Our target is PrtN, the pyocin activator protein from Pseudomonas: MQEHIEIETLASELEDDLVDRYGLMLGSTALWRELGYASHEAFRKAKQRGRIEVPLFDVPNRRGSFALSKEVATWIAKQRFAPAKQADAMQKEAH

We start from this 90-residue minibinder: SLEYYRYRYREFKKALPTMENKKGNALDFLFELYYEVGSEQDAASLEFAAFVLRQALEFAEPGSREEVKSDLYEVLDDAEKARREEAAAQ

Co-folded model of the target and the binder:
Amino acid sequence: MQEHIEIETLASELEDDLVDRYGLMLGSTALWRELGYASHEAFRKAKQRGRIEVPLFDVPNRRGSFALSKEVATWIAKQRFAPAKQADAMQKEAH
Amino acid sequence: SLEYYRYRYREFKKALPTMENKKGNALDFLFELYYEVGSEQDAASLEFAAFVLRQALEFAEPGSREEVKSDLYEVLDDAEKARREEAAAQ
């Protein structure tokens, strides 16, 4: 219960920041960098393996995958408060 | 503008021989450029986007090359459509 309040507060702060910087959605390089990947190939491998937990969508006549800033922010906030073993997936593929 | 995208590609080529982590950084740059120029609507820009993807194939891991080729066919189709529309609007 108290952890849910902390998650919602952090997610709201992160969403405001992402919206200020990118608008309502993230695509292309911004998307995989804000999800914590070190490279396009690391992101692509995770996507192929079904490991991207944030909902991804396509936009007509645009290239690459997109996600809502709100959903990226929420996912990040949840990882911040997850048990350490379950939270480790964000950073290890950066190399 | 297409001239700006071509300039960025030329600067990339100059930097490439001394680039650190060459394959990874080259691929990241080429995809970033592709995402930008491939979102233009004119045939010349889309043709350049296709050229950029062809360069990216040289750096892509073997397991990813088919996906890059699929993107290339898509942007070539879009370029052809744009070329026909531009010719019809003349």

The site on PrtN has a helical part, which includes Ser28, Thr29, Trp32, His40, Glu41, Arg44 and Lys45, and a loop part, made of Ser39 and the stretch from Asn61 to Gly64. The binder meets it mainly with helices 2 and 4. Keep in mind that every structure and binding effect here is predicted by computation, and none is measured. We compare each variant with the current lead, which at first is the starting design.

## Variant 1: D78E

We begin with D78E in helix 4, and computed binding goes down. The binder's Asp78 forms a salt bridge with target Arg63. Glutamate keeps the charge but is one carbon longer, and with it the binder cannot be placed reliably. Reach may therefore matter here as well as charge.

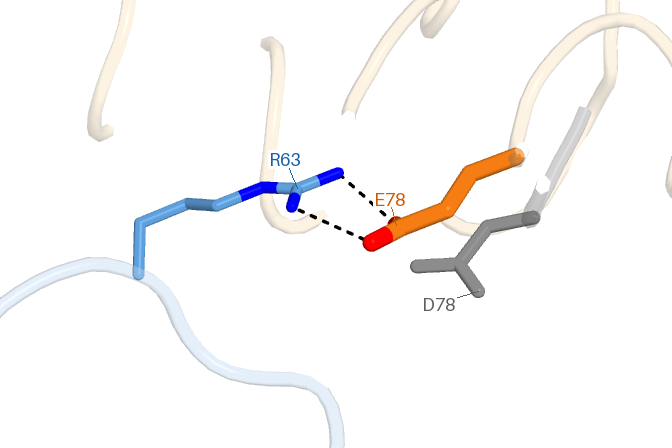
D78E beside target Arg63, with the old side chain in gray, the new one in orange and the target in blue. Here and below, any dashes link polar atoms that lie close in one sampled model; the text follows the consensus of the predictions, so the two can differ.

## Variant 2: D28W, G38W, E74D, V75W

Together, D28W, G38W, E74D and V75W are predicted to be severely damaging. In the lead, Asp28 rests against target Trp32 and Ser39 and hydrogen-bonds to the backbone of target His40. The other three gather around target Arg63: Gly38 makes a backbone hydrogen bond, Val75 packs against it and Glu74 grazes it. No dependable complex emerges. Three tryptophans plausibly crowd the interface, though we cannot single one out.

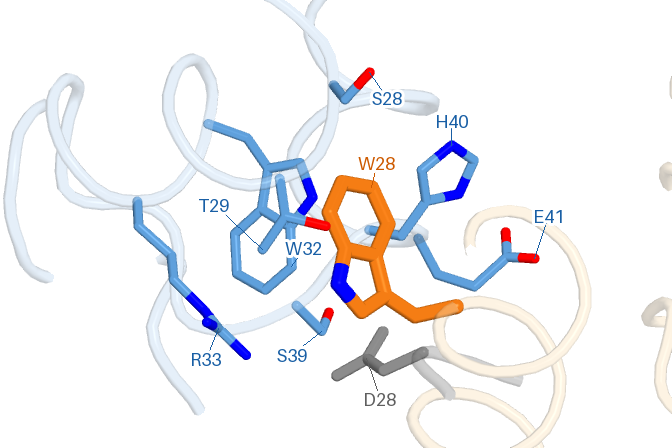
D28W laid onto the earlier design's pose, near target Trp32, Ser39 and His40.

## Variant 3: L27Y, Y34W, E74Y, V75D

The calculation strongly disfavors the set L27Y, Y34W, E74Y and V75D. The lead's Leu27 only brushes target Glu41, while Tyr34 and Val75 lie against target Arg63, with Glu74 at its edge. Three larger side chains and a charge in place of valine could disturb that packing, but the variant's position is too uncertain to tell.

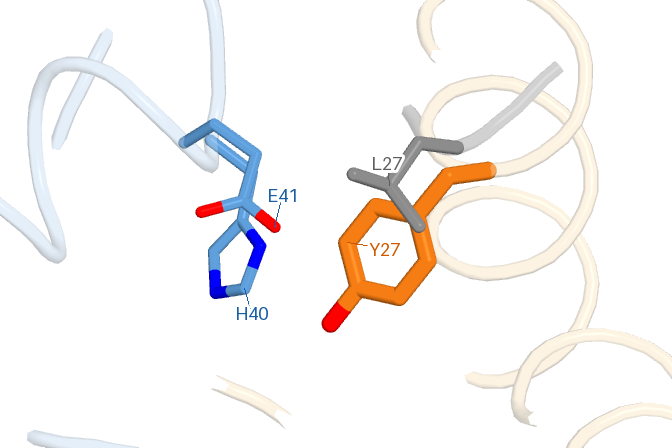
L27Y with target His40 and Glu41.

## Variant 4: F31V

F31V, in helix 2, is expected to reduce affinity. The binder's Phe31 lies against target His40, offering it a broad, flat ring. Valine is short, branched and less at home in a helix, so it probably cannot supply the same surface. We get no trustworthy bound structure to check this against.

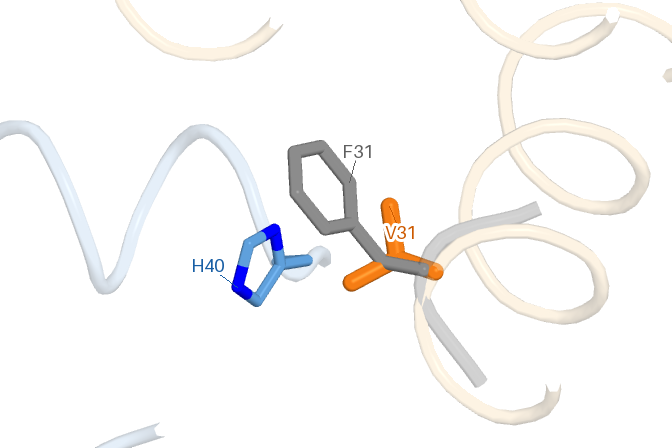
F31V next to target His40.

## Variant 5: S64E

With S64E in helix 4, computed binding drops. The binder's Ser64 sits just within reach of target Glu41 and Arg44. A glutamate might pair with the arginine, but it also brings bulk and negative charge toward Glu41. Those costs may dominate, although the new arrangement is unresolved.

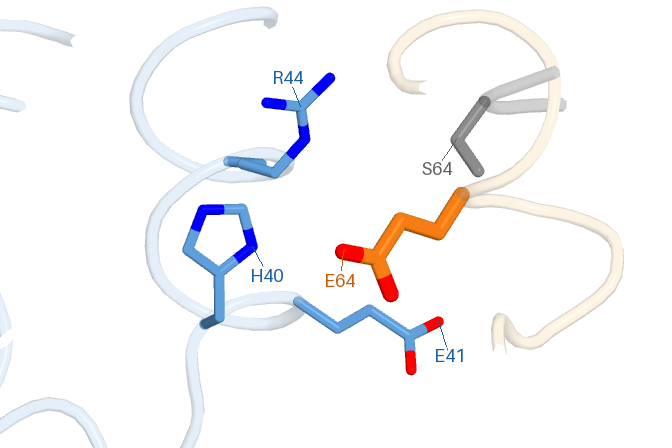
S64E with target His40, Glu41 and Arg44.

## Variant 6: L16I, F31Y, G38R, L57A

Combining L16I, F31Y, G38R and L57A is predicted to be highly deleterious. The binder's Leu16 and Leu57, in helices 1 and 3, make no lasting target contact, so any effect there may act through the fold. The other substitutions add a hydroxyl near target His40 and a positive charge near target Arg63. Charge repulsion is one possibility, but we have four changes and no reliable complex.

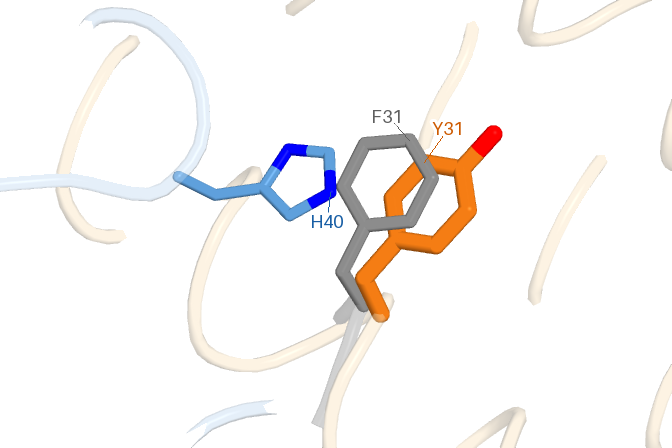
F31Y laid onto the earlier design's pose, beside target His40.

## Variant 7: F31M

F31M is disfavored by the calculation. Methionine is hydrophobic and longer than valine, yet it too leaves the binder without a well-defined placement. This suggests that target His40 prefers the shape of the phenyl ring to just any nonpolar side chain.

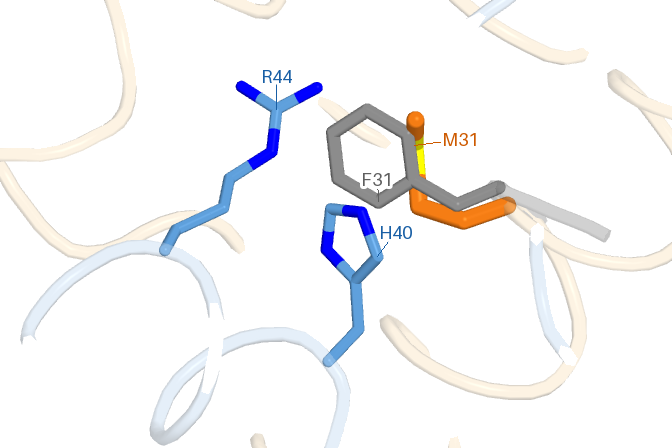
F31M with target His40 and Arg44.

## Variant 8: F31Q

F31Q sends computed binding sharply down. Glutamine replaces the ring facing target His40 with a flexible polar amide, and no clear binding mode results. It fares worse than valine or methionine, perhaps because it gives up hydrophobic character as well as shape.

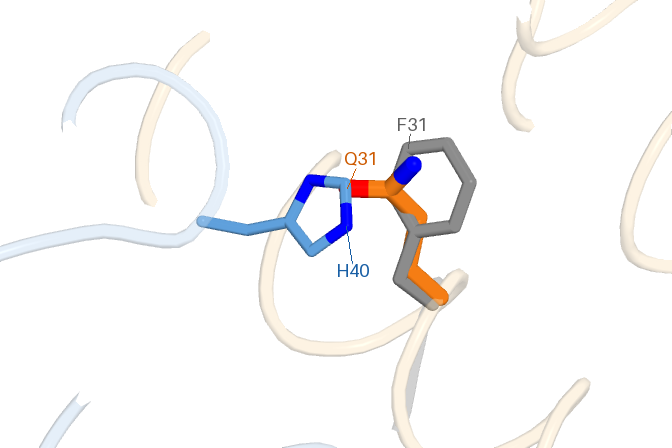
F31Q laid onto the earlier design's pose, next to target His40.

## Variant 9: Y35E, S64A, D71A, A82V

Next come Y35E, S64A, D71A and A82V, which together are expected to reduce affinity. The lead's Tyr35 hydrogen-bonds to target His40 and packs against it and target Ser28, Arg63 and Gly64. In helix 4, Ser64 makes only glancing contact, and Asp71 and Ala82 make none that persists. The variant's contacts are uncertain, and we cannot assign the loss to any one substitution.

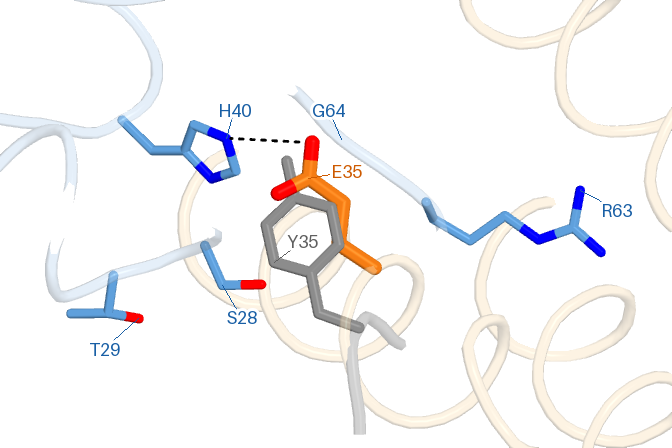
Y35E among target Ser28, His40, Arg63 and Gly64.

## Variant 10: L27M

L27M, in helix 2, is predicted to be beneficial. Where the binder's Leu27 scarcely reaches target Glu41, Met27 packs against it. The longer, unbranched side chain may lie more easily along the nonpolar part of the glutamate. This variant becomes the current lead.

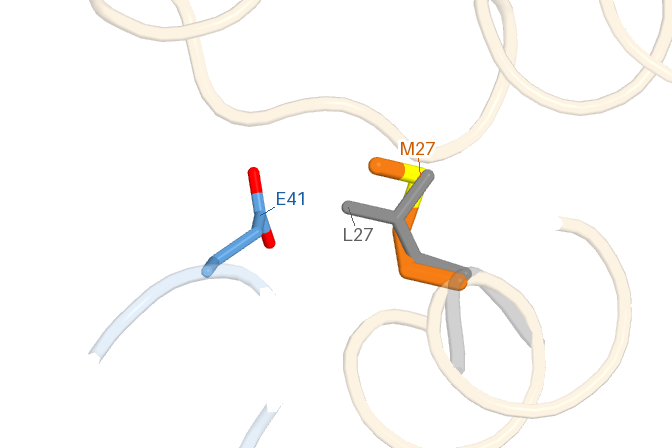
L27M beside target Glu41.

## Variant 11: M27L, D28R, F31R, Q41G

With M27L, D28R, F31R and Q41G, computed binding falls steeply. The set undoes the methionine and removes a loop side chain that skims target Asn61. It also puts arginines where Asp28 meets target Trp32, Ser39 and His40, and where Phe31 meets His40. Two long cations probably suit this arginine-rich site poorly, though no credible complex is available to show it.

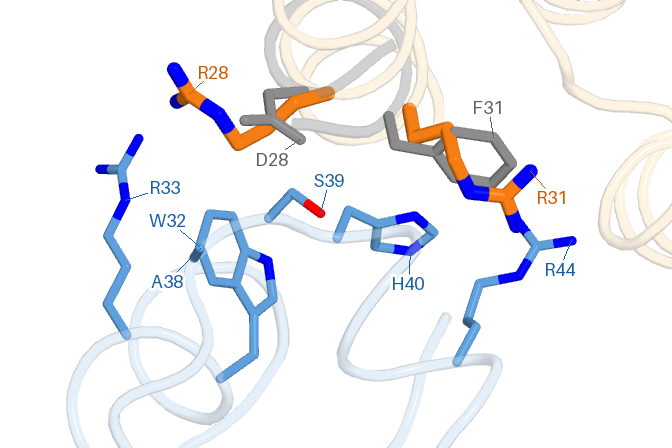
D28R and F31R laid onto the earlier design's pose, near target Trp32, Arg33, His40 and Arg44.

## Variant 12: M27L, D28N, Y35E, E61D

With M27L, D28N, Y35E and E61D, computed binding goes up. The restored Leu27 now packs against target Glu41. Asn28 keeps the contact with target Trp32 and the hydrogen bond to the His40 backbone, but lets go of target Ser39. Glu35 covers less of the target than tyrosine, yet still hydrogen-bonds to His40 and lies against Arg63. In the binder's loop, Asp61 keeps its salt bridge to target Lys45 and adds packing there, while retaining a backbone hydrogen bond to the like-charged target Glu41.

Elsewhere, binder Lys23 gains a salt bridge to target Glu41, Phe31 gains packing on that same residue, and binder Ser39 gains a hydrogen bond to the backbone of target Arg63. Binder Glu67 loses its packing against target Arg44. The benefit may come from this broader resettling, and no single substitution earns the credit. Notice that Y35E also appears in the disfavored variant 9, in different company. All four substitutions carry forward into the new lead.

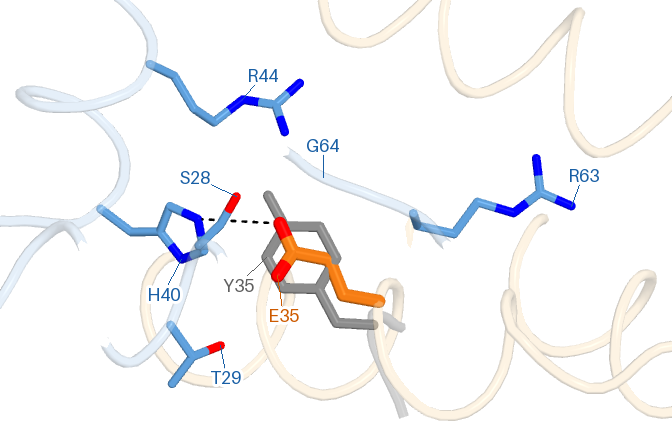
Y35E with target Ser28, His40, Arg44 and Arg63.

## Variant 13: S39Q

S39Q, in helix 2, is predicted to be damaging. The binder's Ser39 touches target Arg62 and hydrogen-bonds to the backbone of Arg63. Glutamine keeps the Arg62 contact but moves its hydrogen bond to that residue. The short link to the target backbone seems to be worth more, and serine stays.

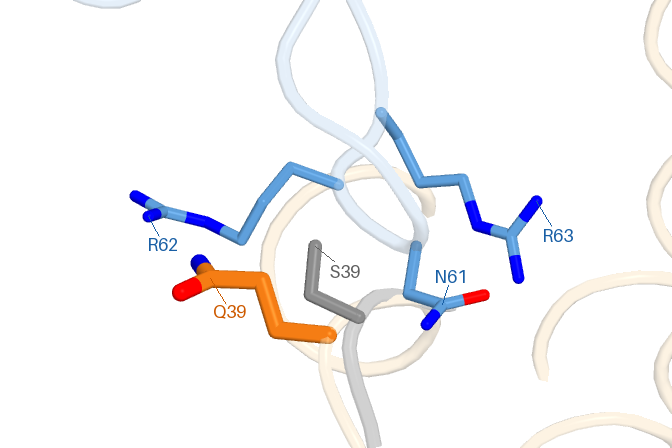
S39Q with target Asn61, Arg62 and Arg63.

## Variant 14: Q41N

Q41N, in a binder loop, is predicted to be neutral. Both amides rest against target Asn61, and asparagine adds a hydrogen bond to its backbone, while binder Glu35 picks up contact with target Gly64. These additions bring no clear gain, perhaps because an exposed hydrogen bond merely replaces one to water. The lead keeps Gln41.

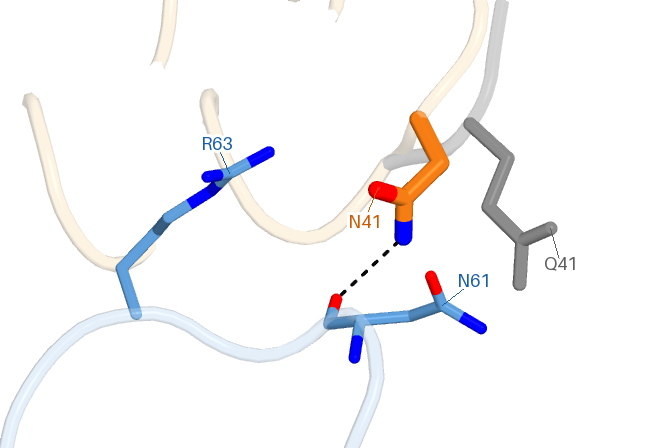
Q41N near target Asn61 and Arg63.

## Variant 15: E32R, E35Q, S64V, D71L

E32R, E35Q, S64V and D71L are together expected to reduce affinity greatly. In the current lead, Glu32 lies against target Thr29, Glu35 hydrogen-bonds to target His40, Ser64 hydrogen-bonds to target Glu41, and Asp71 forms a salt bridge with target Arg44. The variant has no convincing bound position. Removing three acids and a hydroxyl while adding an arginine probably spoils the polar match to this largely basic site.

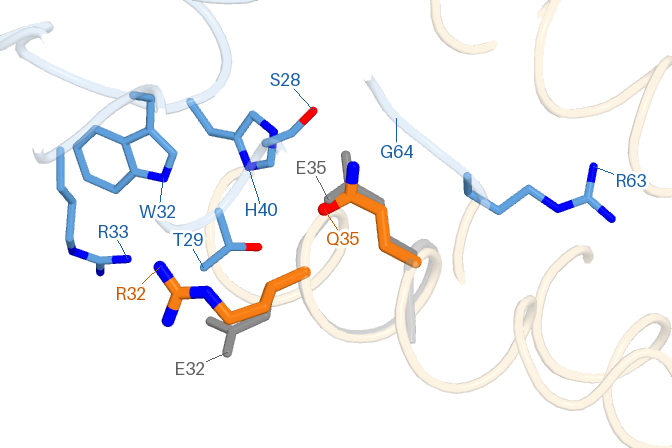
E35Q and E32R laid onto the earlier design's pose, near target Thr29, Arg33, His40 and Arg63.

## Variant 16: E32N

E32N alone, in helix 2, is strongly disfavored by the calculation. Asparagine still touches target Thr29, so the local contact does not explain the result. Farther away, salt bridges disappear between binder Lys23 and target Glu41, and between binder Glu67 and target Arg44. Losing the glutamate's charge or length may shift how the whole binder sits.

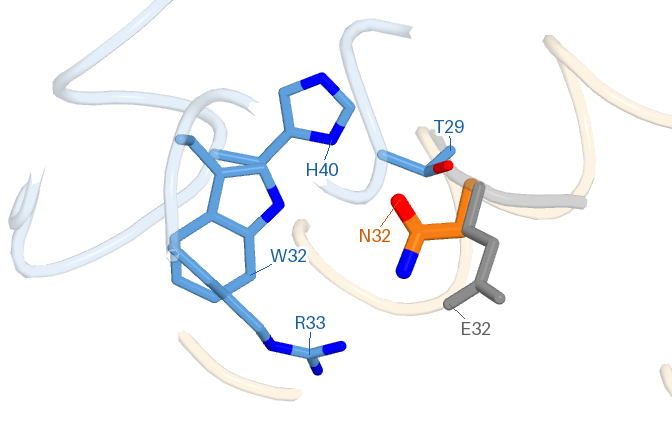
E32N with target Thr29, Trp32, Arg33 and His40.

## Variant 17: G24D

G24D, in helix 2, is expected to enhance affinity. The binder's Gly24 has no persistent target contact, whereas Asp24 reaches target Ser39. It also comes near the like charge of target Glu41, a cost that is apparently outweighed. Replacing a flexible glycine may steady the helix too. We carry this variant forward as the current lead.

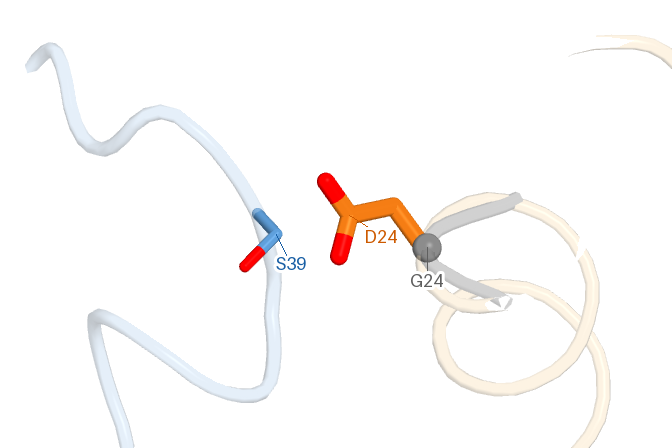
G24D beside target Ser39.

## Variant 18: E32Y

E32Y is predicted to be deleterious. Tyrosine maintains the contact with target Thr29, and binder Glu35 even gains a hydrogen bond to target Ser28, so the contacts do not account for the loss. Every replacement tried for binder Glu32 removes its negative charge, which suggests a longer-range electrostatic role. Glutamate stays.

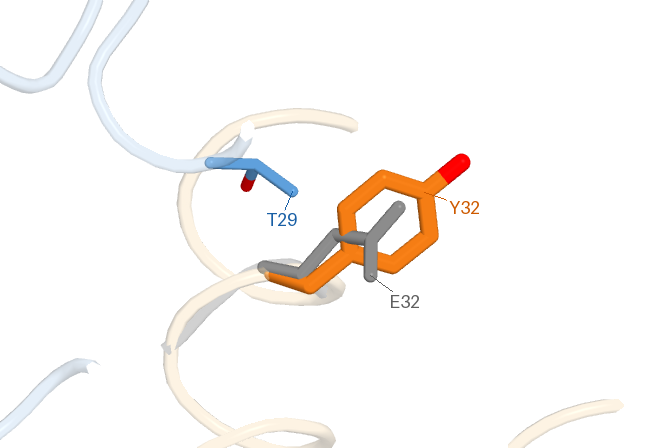
E32Y next to target Thr29.

## The resulting design

The best design overall is variant 17: SLEYYRYRYREFKKALPTMENKKDNALNFLFELYEEVGSEQDAASLEFAAFVLRQALEFADPGSREEVKSDLYEVLDDAEKARREEAAAQ

It carries G24D, D28N, Y35E and E61D, with position 27 back at leucine, and its predicted binding is far better than that of the starting design.

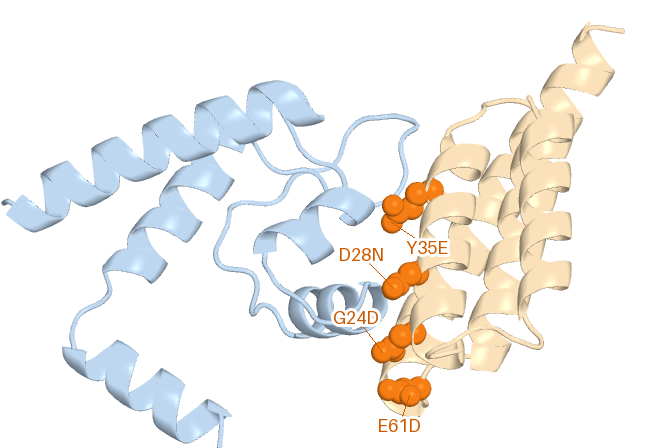
The whole final complex, with the target in pale blue, the binder in pale orange and the side chains that differ from the start as orange spheres.

## What PrtN wants from a binder

The predictions favor an interface carried by helix 2. The clearest preferences are for a phenyl ring at position 31, against target His40, Glu41 and Arg44; a glutamate at 32, beside target Thr29; and a small hydroxyl at 39, bonded to the backbone of target Arg63. Aspartate is favored over glycine at 24. Asn28 and Glu35 supply hydrogen bonds to target His40, although they are supported only as part of a group.

Around this core, the favored design pairs its acids with the target's bases: Asp61 with Lys45, Glu67 and Asp71 with Arg44, and Asp78 with Arg63. The binder's Tyr34, Gly38 and Val75 also enclose that last arginine. Target Glu41 is met by the binder's positive Lys23, its small polar Ser64 and a nonpolar side chain at 27.

The predictions argue against giving up the ring at binder position 31 or the acid at 32, and against lengthening Ser39, Ser64 or Asp78. Sets that add several bulky aromatics, or put arginine on the binding face of helix 2, also fare poorly. And an extra contact alone is no guarantee of better computed binding.